# Nanobody variants against an Actinoplanes cupin

The target is a quercetin dioxygenase-like cupin family protein from Actinoplanes.

Target sequence: MEIVRPEPETLRQISHHGSVGLTAQALLRTGSVAMTVLRVAPGGEIGDHPALRDQTLLITEGAGQVRSGDGPWHDVIAGDAVRWAAGESHTTRSAPGLTAVAVEVA

Starting nanobody, numbered sequentially along the chain: QWQLVESGGGLVQAGGSLRLSCTASGFTASDYPIGWYRQTAGNEREWVAFITDDGRTFYADSVKGRFTISRDNAKNTVYLQMNSLKPEDTAVYYCAAVGRFFWDEFHWGQGTPVTVSS

This is the structural model for those sequences.
């Protein structure tokens, strides 16, 4: 049994794609699956970027909004999962802040 | 150990073409997604194009139909063919390698400046 506990000092700050208040921590990394904990500070954003693989974003805490491309924003809350197809550009933002797990399958 | 070197930037008139090259060393470029980004002064880097390890390509809306990303596996090199260039395409262009997954660490080249004059 291994308990993985991300410490704030070990999280990677992510600023590419215009992201604001975003940190990332690897939770699981295999040859075929990656799970990454993403934390969006209040008022923060995961900037628009292409999904390189089919991606599921599971919201574990907080609330925010997501969109595909230049489409309309959709509200999301803890417990929701958002799926994007490979090639789909997307953006996530959060006024109160949120925590999510990104799951990518190769 | 992973290194990326961009080349092919320069000065070109509007309507012209340039071909940028991104040569990888320390890894096999065809095993990973490789992308092109660009950055203007005072702004953040924006993605331009990606090619995946399985050969699919994706483009930002601002460059669709004008730019083409491709790969030469024998030379371990990814290209960005830029046609019908506009002054707003003026930027420093960076290539980036992503590990197998997007949220893996990004590895960046040094950048190659492109200036499109009117």

All binding outcomes are computed from structures that are themselves predicted, and nothing is measured.

## Aromatic residues of CDR3 and CDR2

The first design carries F106W in CDR3 and is predicted to bind far better than the starting nanobody. Trp106 lies against target His16 and His17, as Phe106 does. The broader indole may cover these loop histidines more fully, although the unchanged partners do not account for so large a gain. This design becomes the incumbent.

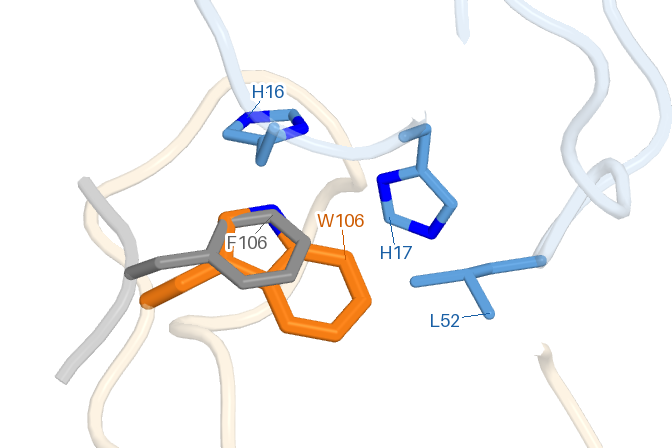
F106W beside target His16, His17 and Leu52, with the old side chain in gray, the new one in orange and target residues in blue. The close-ups each come from a single predicted structure, whose polar contacts are dashed; the text counts only contacts that most of the models share.

With W103I in CDR3, predicted affinity decreases sharply. Trp103 fills a pocket lined by target Leu22, Thr36, Leu38, Ile46 and His49. Ile103 keeps the backbone hydrogen bond to target Arg12 but sits against Ala24, Gln25, Ala26 and Thr36, apparently too small to fill the original pocket. Trp103 stays.

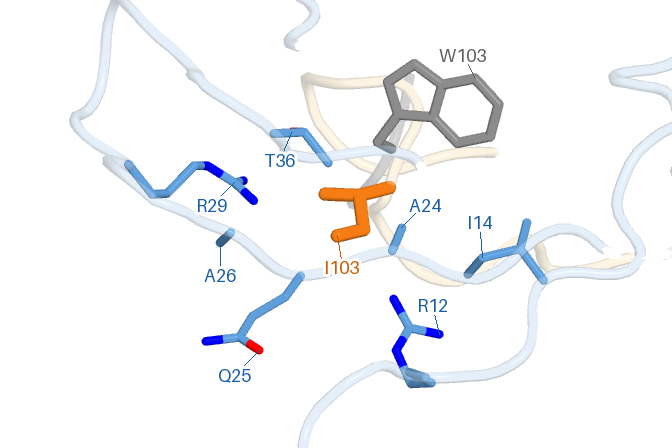
W103I with target Arg12, Ala24, Gln25, Ala26 and Thr36.

The CDR2 mutation F58R comes out far behind the incumbent in the prediction. Phe58 rests on target Ala86 and Gly87, small residues that suit a flat ring and offer no countercharge to arginine. The variant has no reliable binding pose, so this explanation is tentative. The mutation is dropped.

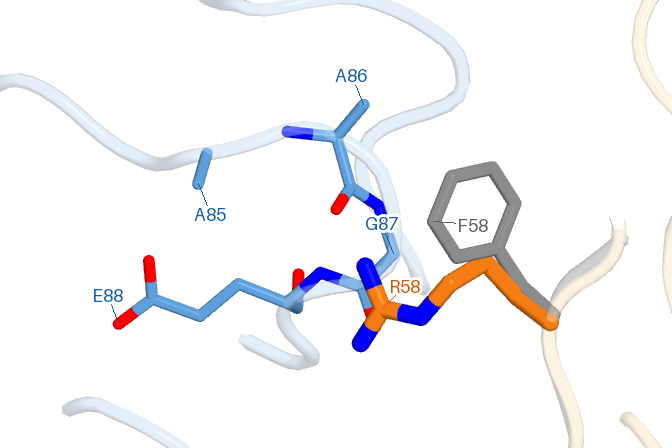
F58R laid onto the incumbent's pose, near target Ala85, Ala86, Gly87 and Glu88.

F101W, in CDR3, leaves predicted affinity essentially unchanged. Both rings contact target Arg29, Ser32, Val33, Ala34, Glu104 and Ala106, and tryptophan also reaches Arg53. The site seems to accept a larger aromatic group without rewarding it, and the incumbent keeps Phe101.

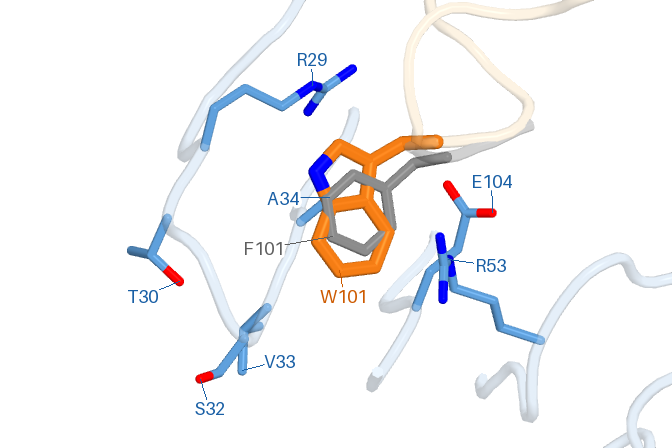
F101W among target Arg29, Ser32, Val33, Ala34, Arg53 and Glu104.

At the same position, F101H is predicted to bind worse and is not retained. His101 hydrogen-bonds to target Glu104 and still touches Arg29, but gives up Ser32, Val33, Ala34 and Ala106. Binder Arg100 also loses its bond to the target Gly31 backbone. Broad packing here appears to be worth more than an added polar interaction.

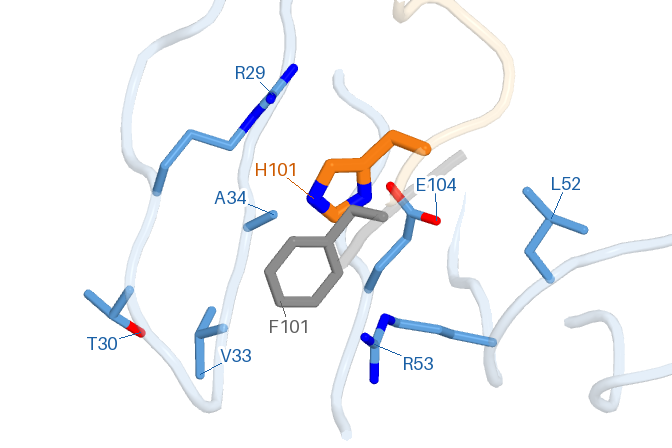
F101H with target Arg29, Val33, Ala34 and Glu104.

A design combining R56Y in CDR2 with W103N in CDR3 is expected to be a much weaker binder. In the incumbent, Arg56 only grazes target Ala86, whereas Trp103 occupies its largely hydrophobic pocket. A small polar asparagine there is the likelier cause, but the variant cannot be placed with confidence and the two effects are not separated. Neither mutation is kept.

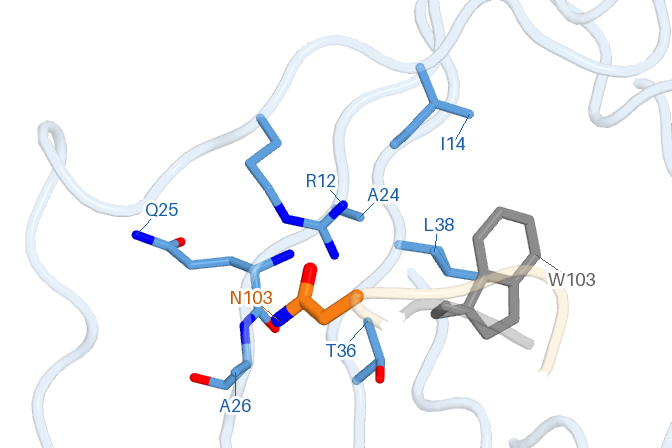
W103N superimposed on the incumbent's pose, with target Arg12, Ile14, Thr36 and Leu38.

Predicted affinity is also far lower for F58L in CDR2 together with F102G in CDR3. Leu58 keeps target Gly87 and trades Ala86 for Leu52. Gly102 preserves the backbone hydrogen bond to target Glu104 but lacks the ring that meets His16, His17, His49 and Leu52. That cavity and the added loop flexibility plausibly contribute, though F58L may share the blame. The incumbent stands.

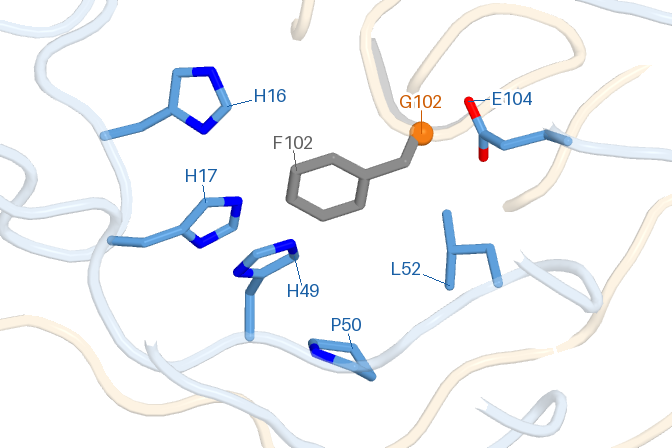
F102G beside target His16, His17, His49, Leu52 and Glu104.

Pairing F50D in CDR2 with W103Y gives a design that is predicted to bind far worse. No dependable pose emerges, and the pair is discarded. Phe50 covers target Pro50, Leu52 and Gly87 in the incumbent, so aspartate would put a charge on a nonpolar surface. Tyrosine may also fill the Trp103 pocket incompletely.

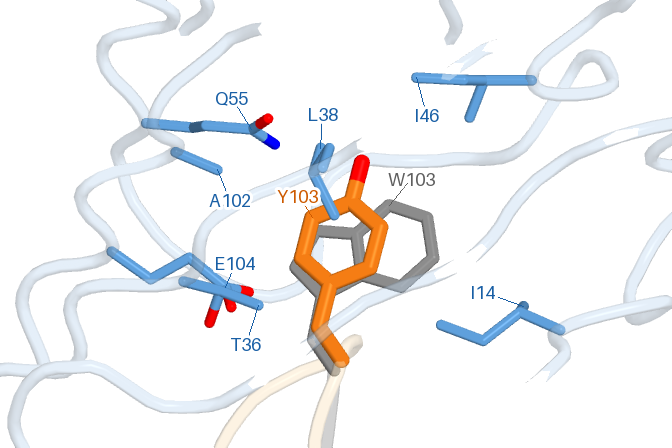
W103Y, from the design with F50D, near target Thr36, Leu38, Ile46 and Gln55.

When W103Y is instead joined by D53T in CDR2, predicted affinity again decreases steeply. Threonine cannot form the salt bridge that binder Asp53 makes with target Arg53, and the new binding geometry is uncertain. Every design lacking Trp103 so far fares poorly, but the cost of tyrosine alone is unknown. Both mutations are set aside.

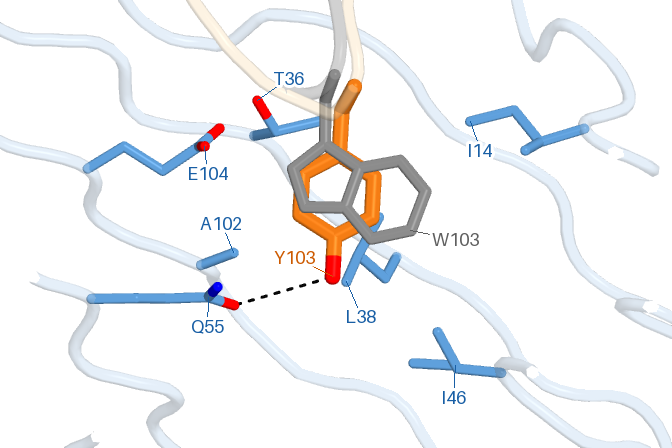
W103Y, from the design with D53T, near target Thr36, Leu38, Ile46 and Gln55.

## The surface around target Leu52 and Arg53

T52A in CDR2 comes out level with the incumbent in the prediction. Binder Thr52 makes only marginal contact with target Leu52, and alanine has no persistent partner, so there is probably little to lose. The mutation is not carried forward.

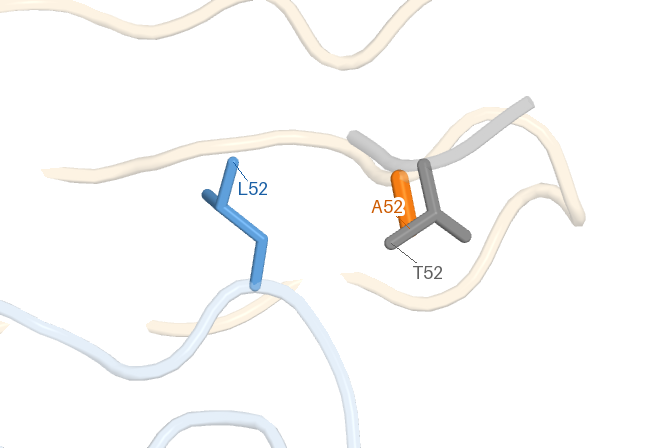
T52A on the binder, opposite target Leu52.

Predicted affinity increases with P33N in CDR1. Proline and asparagine both lie against target Leu52, and binder Arg100 gains contact with target Ala106. Replacing proline may let the loop settle differently, but the contacts give no clear explanation. The new incumbent carries P33N and F106W.

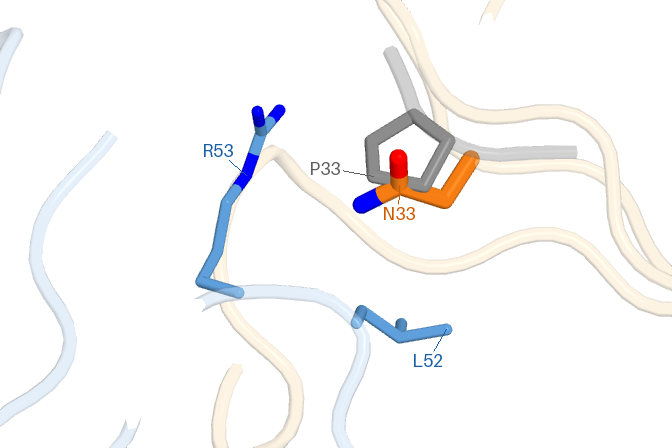
P33N next to target Leu52 and Arg53.

The V98Y design, altered in CDR3, is expected to be a weaker binder than this incumbent. Tyr98 presses on target Leu52, which Val98 scarcely reaches. Binder Thr52 and Phe58 also gain contact with that leucine, but Asn33 and Phe102 lose it, and the Arg100 backbone loses its hydrogen bond to target Arg53. The bulky ring seems to displace useful neighbors, and Val98 remains.

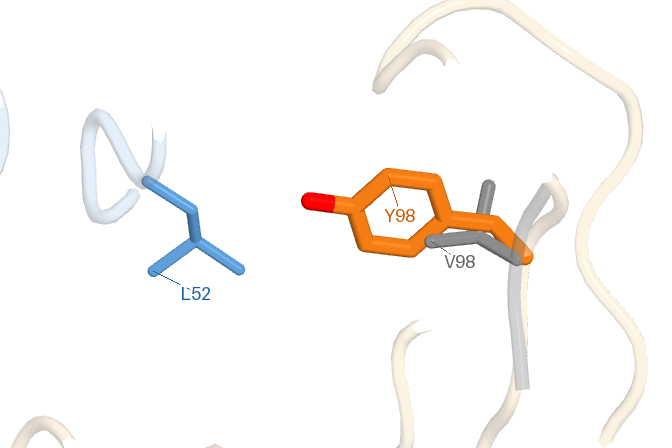
V98Y beside target Leu52.

R100Y in CDR3 falls far behind in the prediction. Tyr100 retains the backbone bond to target Arg53 and the contact with Ala106, and it removes a positive charge close to Arg53. However, the hydrogen bond to the target Gly31 backbone disappears, and binder Phe101 loses target Ala106. These interactions probably outweigh any relief from repulsion. Arg100 is kept.

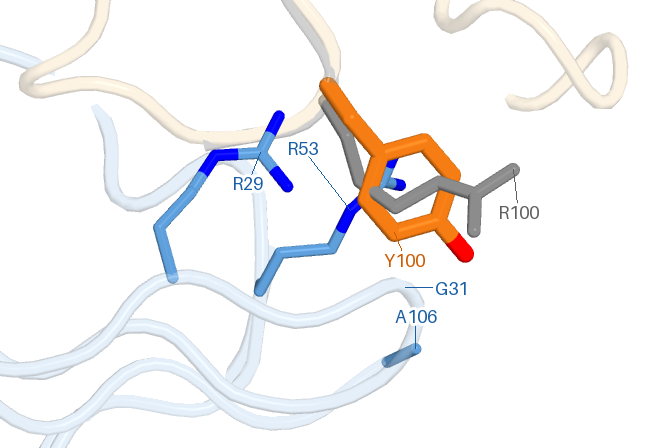
R100Y with target Arg29, Gly31, Arg53 and Ala106.

The CDR2 pair F50I and T52L is predicted to bind better. Ile50 gives up target Pro50 but stays on target Leu52, which the binder's new Leu52 now contacts more fully than threonine does. Binder Asn33 gains a hydrogen bond to target Arg53, and Trp103 reaches target Ile14. The aliphatic side chains may fit together well around the target leucine, though neither can be credited alone. Both enter the incumbent.

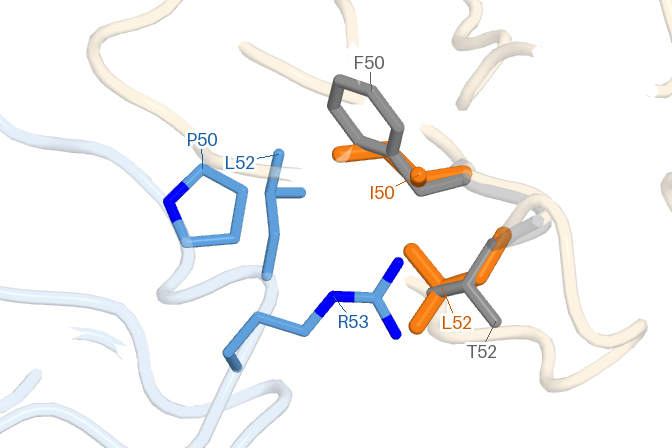
F50I and T52L facing target Pro50, Leu52 and Arg53.

## The CDR3 phenylalanine sites

With F102Q, predicted affinity is lower. Gln102 keeps the backbone bond to target Glu104 and the contacts with His49 and Leu52, but replaces ring packing on His16 and His17 with a hydrogen bond to His17. Binder Tyr37 meanwhile loses its own bond to that histidine. An aromatic face appears to suit this site better than an amide, and Phe102 stays.

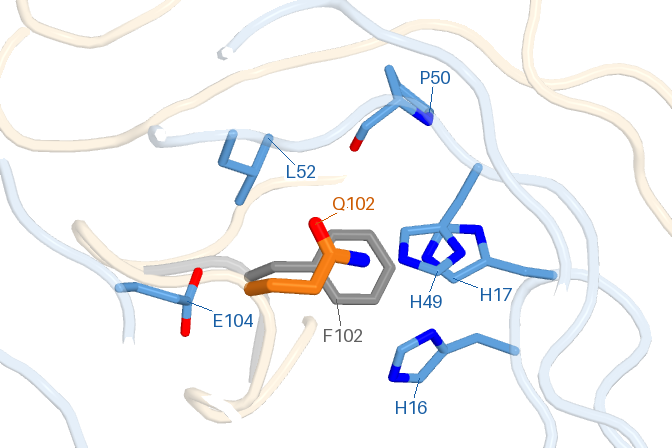
F102Q among target His16, His17, His49, Leu52 and Glu104.

Combining N33F in CDR1 with F101K in CDR3 causes a large decrease in predicted affinity. The variant yields no trustworthy pose, so only the former contacts offer clues. Phenylalanine lacks the polar side chain of Asn33, which hydrogen-bonds to target Arg53, while lysine replaces a well-packed ring with a positive charge near target Arg29 and Arg53. Either could be costly, and neither is adopted.

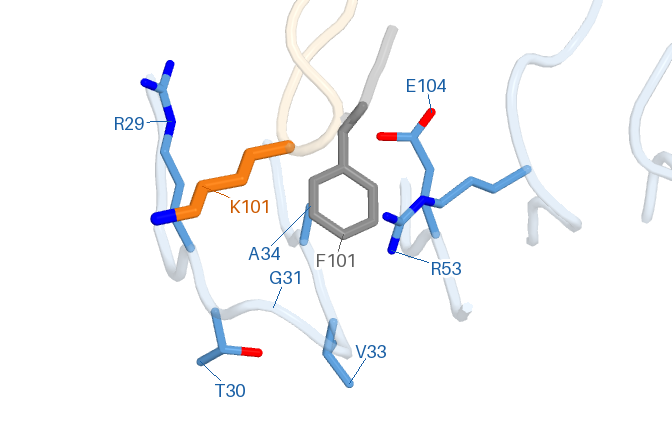
F101K with target Arg29, Val33, Ala34, Arg53 and Glu104.

## The complete interface

The best design of the series carries P33N, F50I, T52L and F106W. Its interface is modelled with confidence, and it is predicted to bind far better than the starting nanobody.

Final sequence: QWQLVESGGGLVQAGGSLRLSCTASGFTASDYNIGWYRQTAGNEREWVAIILDDGRTFYADSVKGRFTISRDNAKNTVYLQMNSLKPEDTAVYYCAAVGRFFWDEWHWGQGTPVTVSS

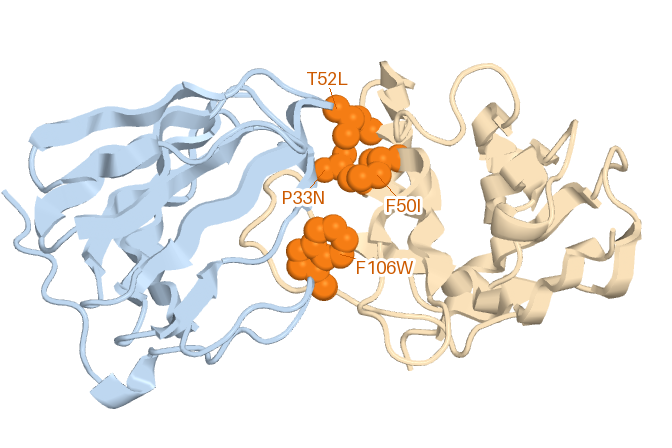
The final complex, with the target in pale blue, the binder in pale orange and the side chains that differ from the start as orange spheres.

The predictions favor an aromatic CDR3. They call for tryptophan at binder position 103 in the pocket around target Leu22, Thr36, Leu38 and Ile46, and for Phe102 and Trp106 against target His16 and His17. Position 101 takes phenylalanine or tryptophan about equally well. Arginine is favored over tyrosine at 100, probably for its bond to the target Gly31 backbone.

Around target Leu52 and Arg53, the predictions prefer binder Asn33 and the aliphatic pair Ile50 and Leu52. The best design also keeps Phe58 on target Ala86 and Gly87. Its salt bridges, from Asp53 and Asp54 to target Arg53 and from Asp104 to target Arg29, are not tested in isolation.

The predictions disfavor smaller or more polar replacements for the rings at binder positions 101 to 103, arginine at 58 and a bulky ring at 98. At 101 and 102 in particular, a new hydrogen bond does not appear to repay the loss of aromatic packing.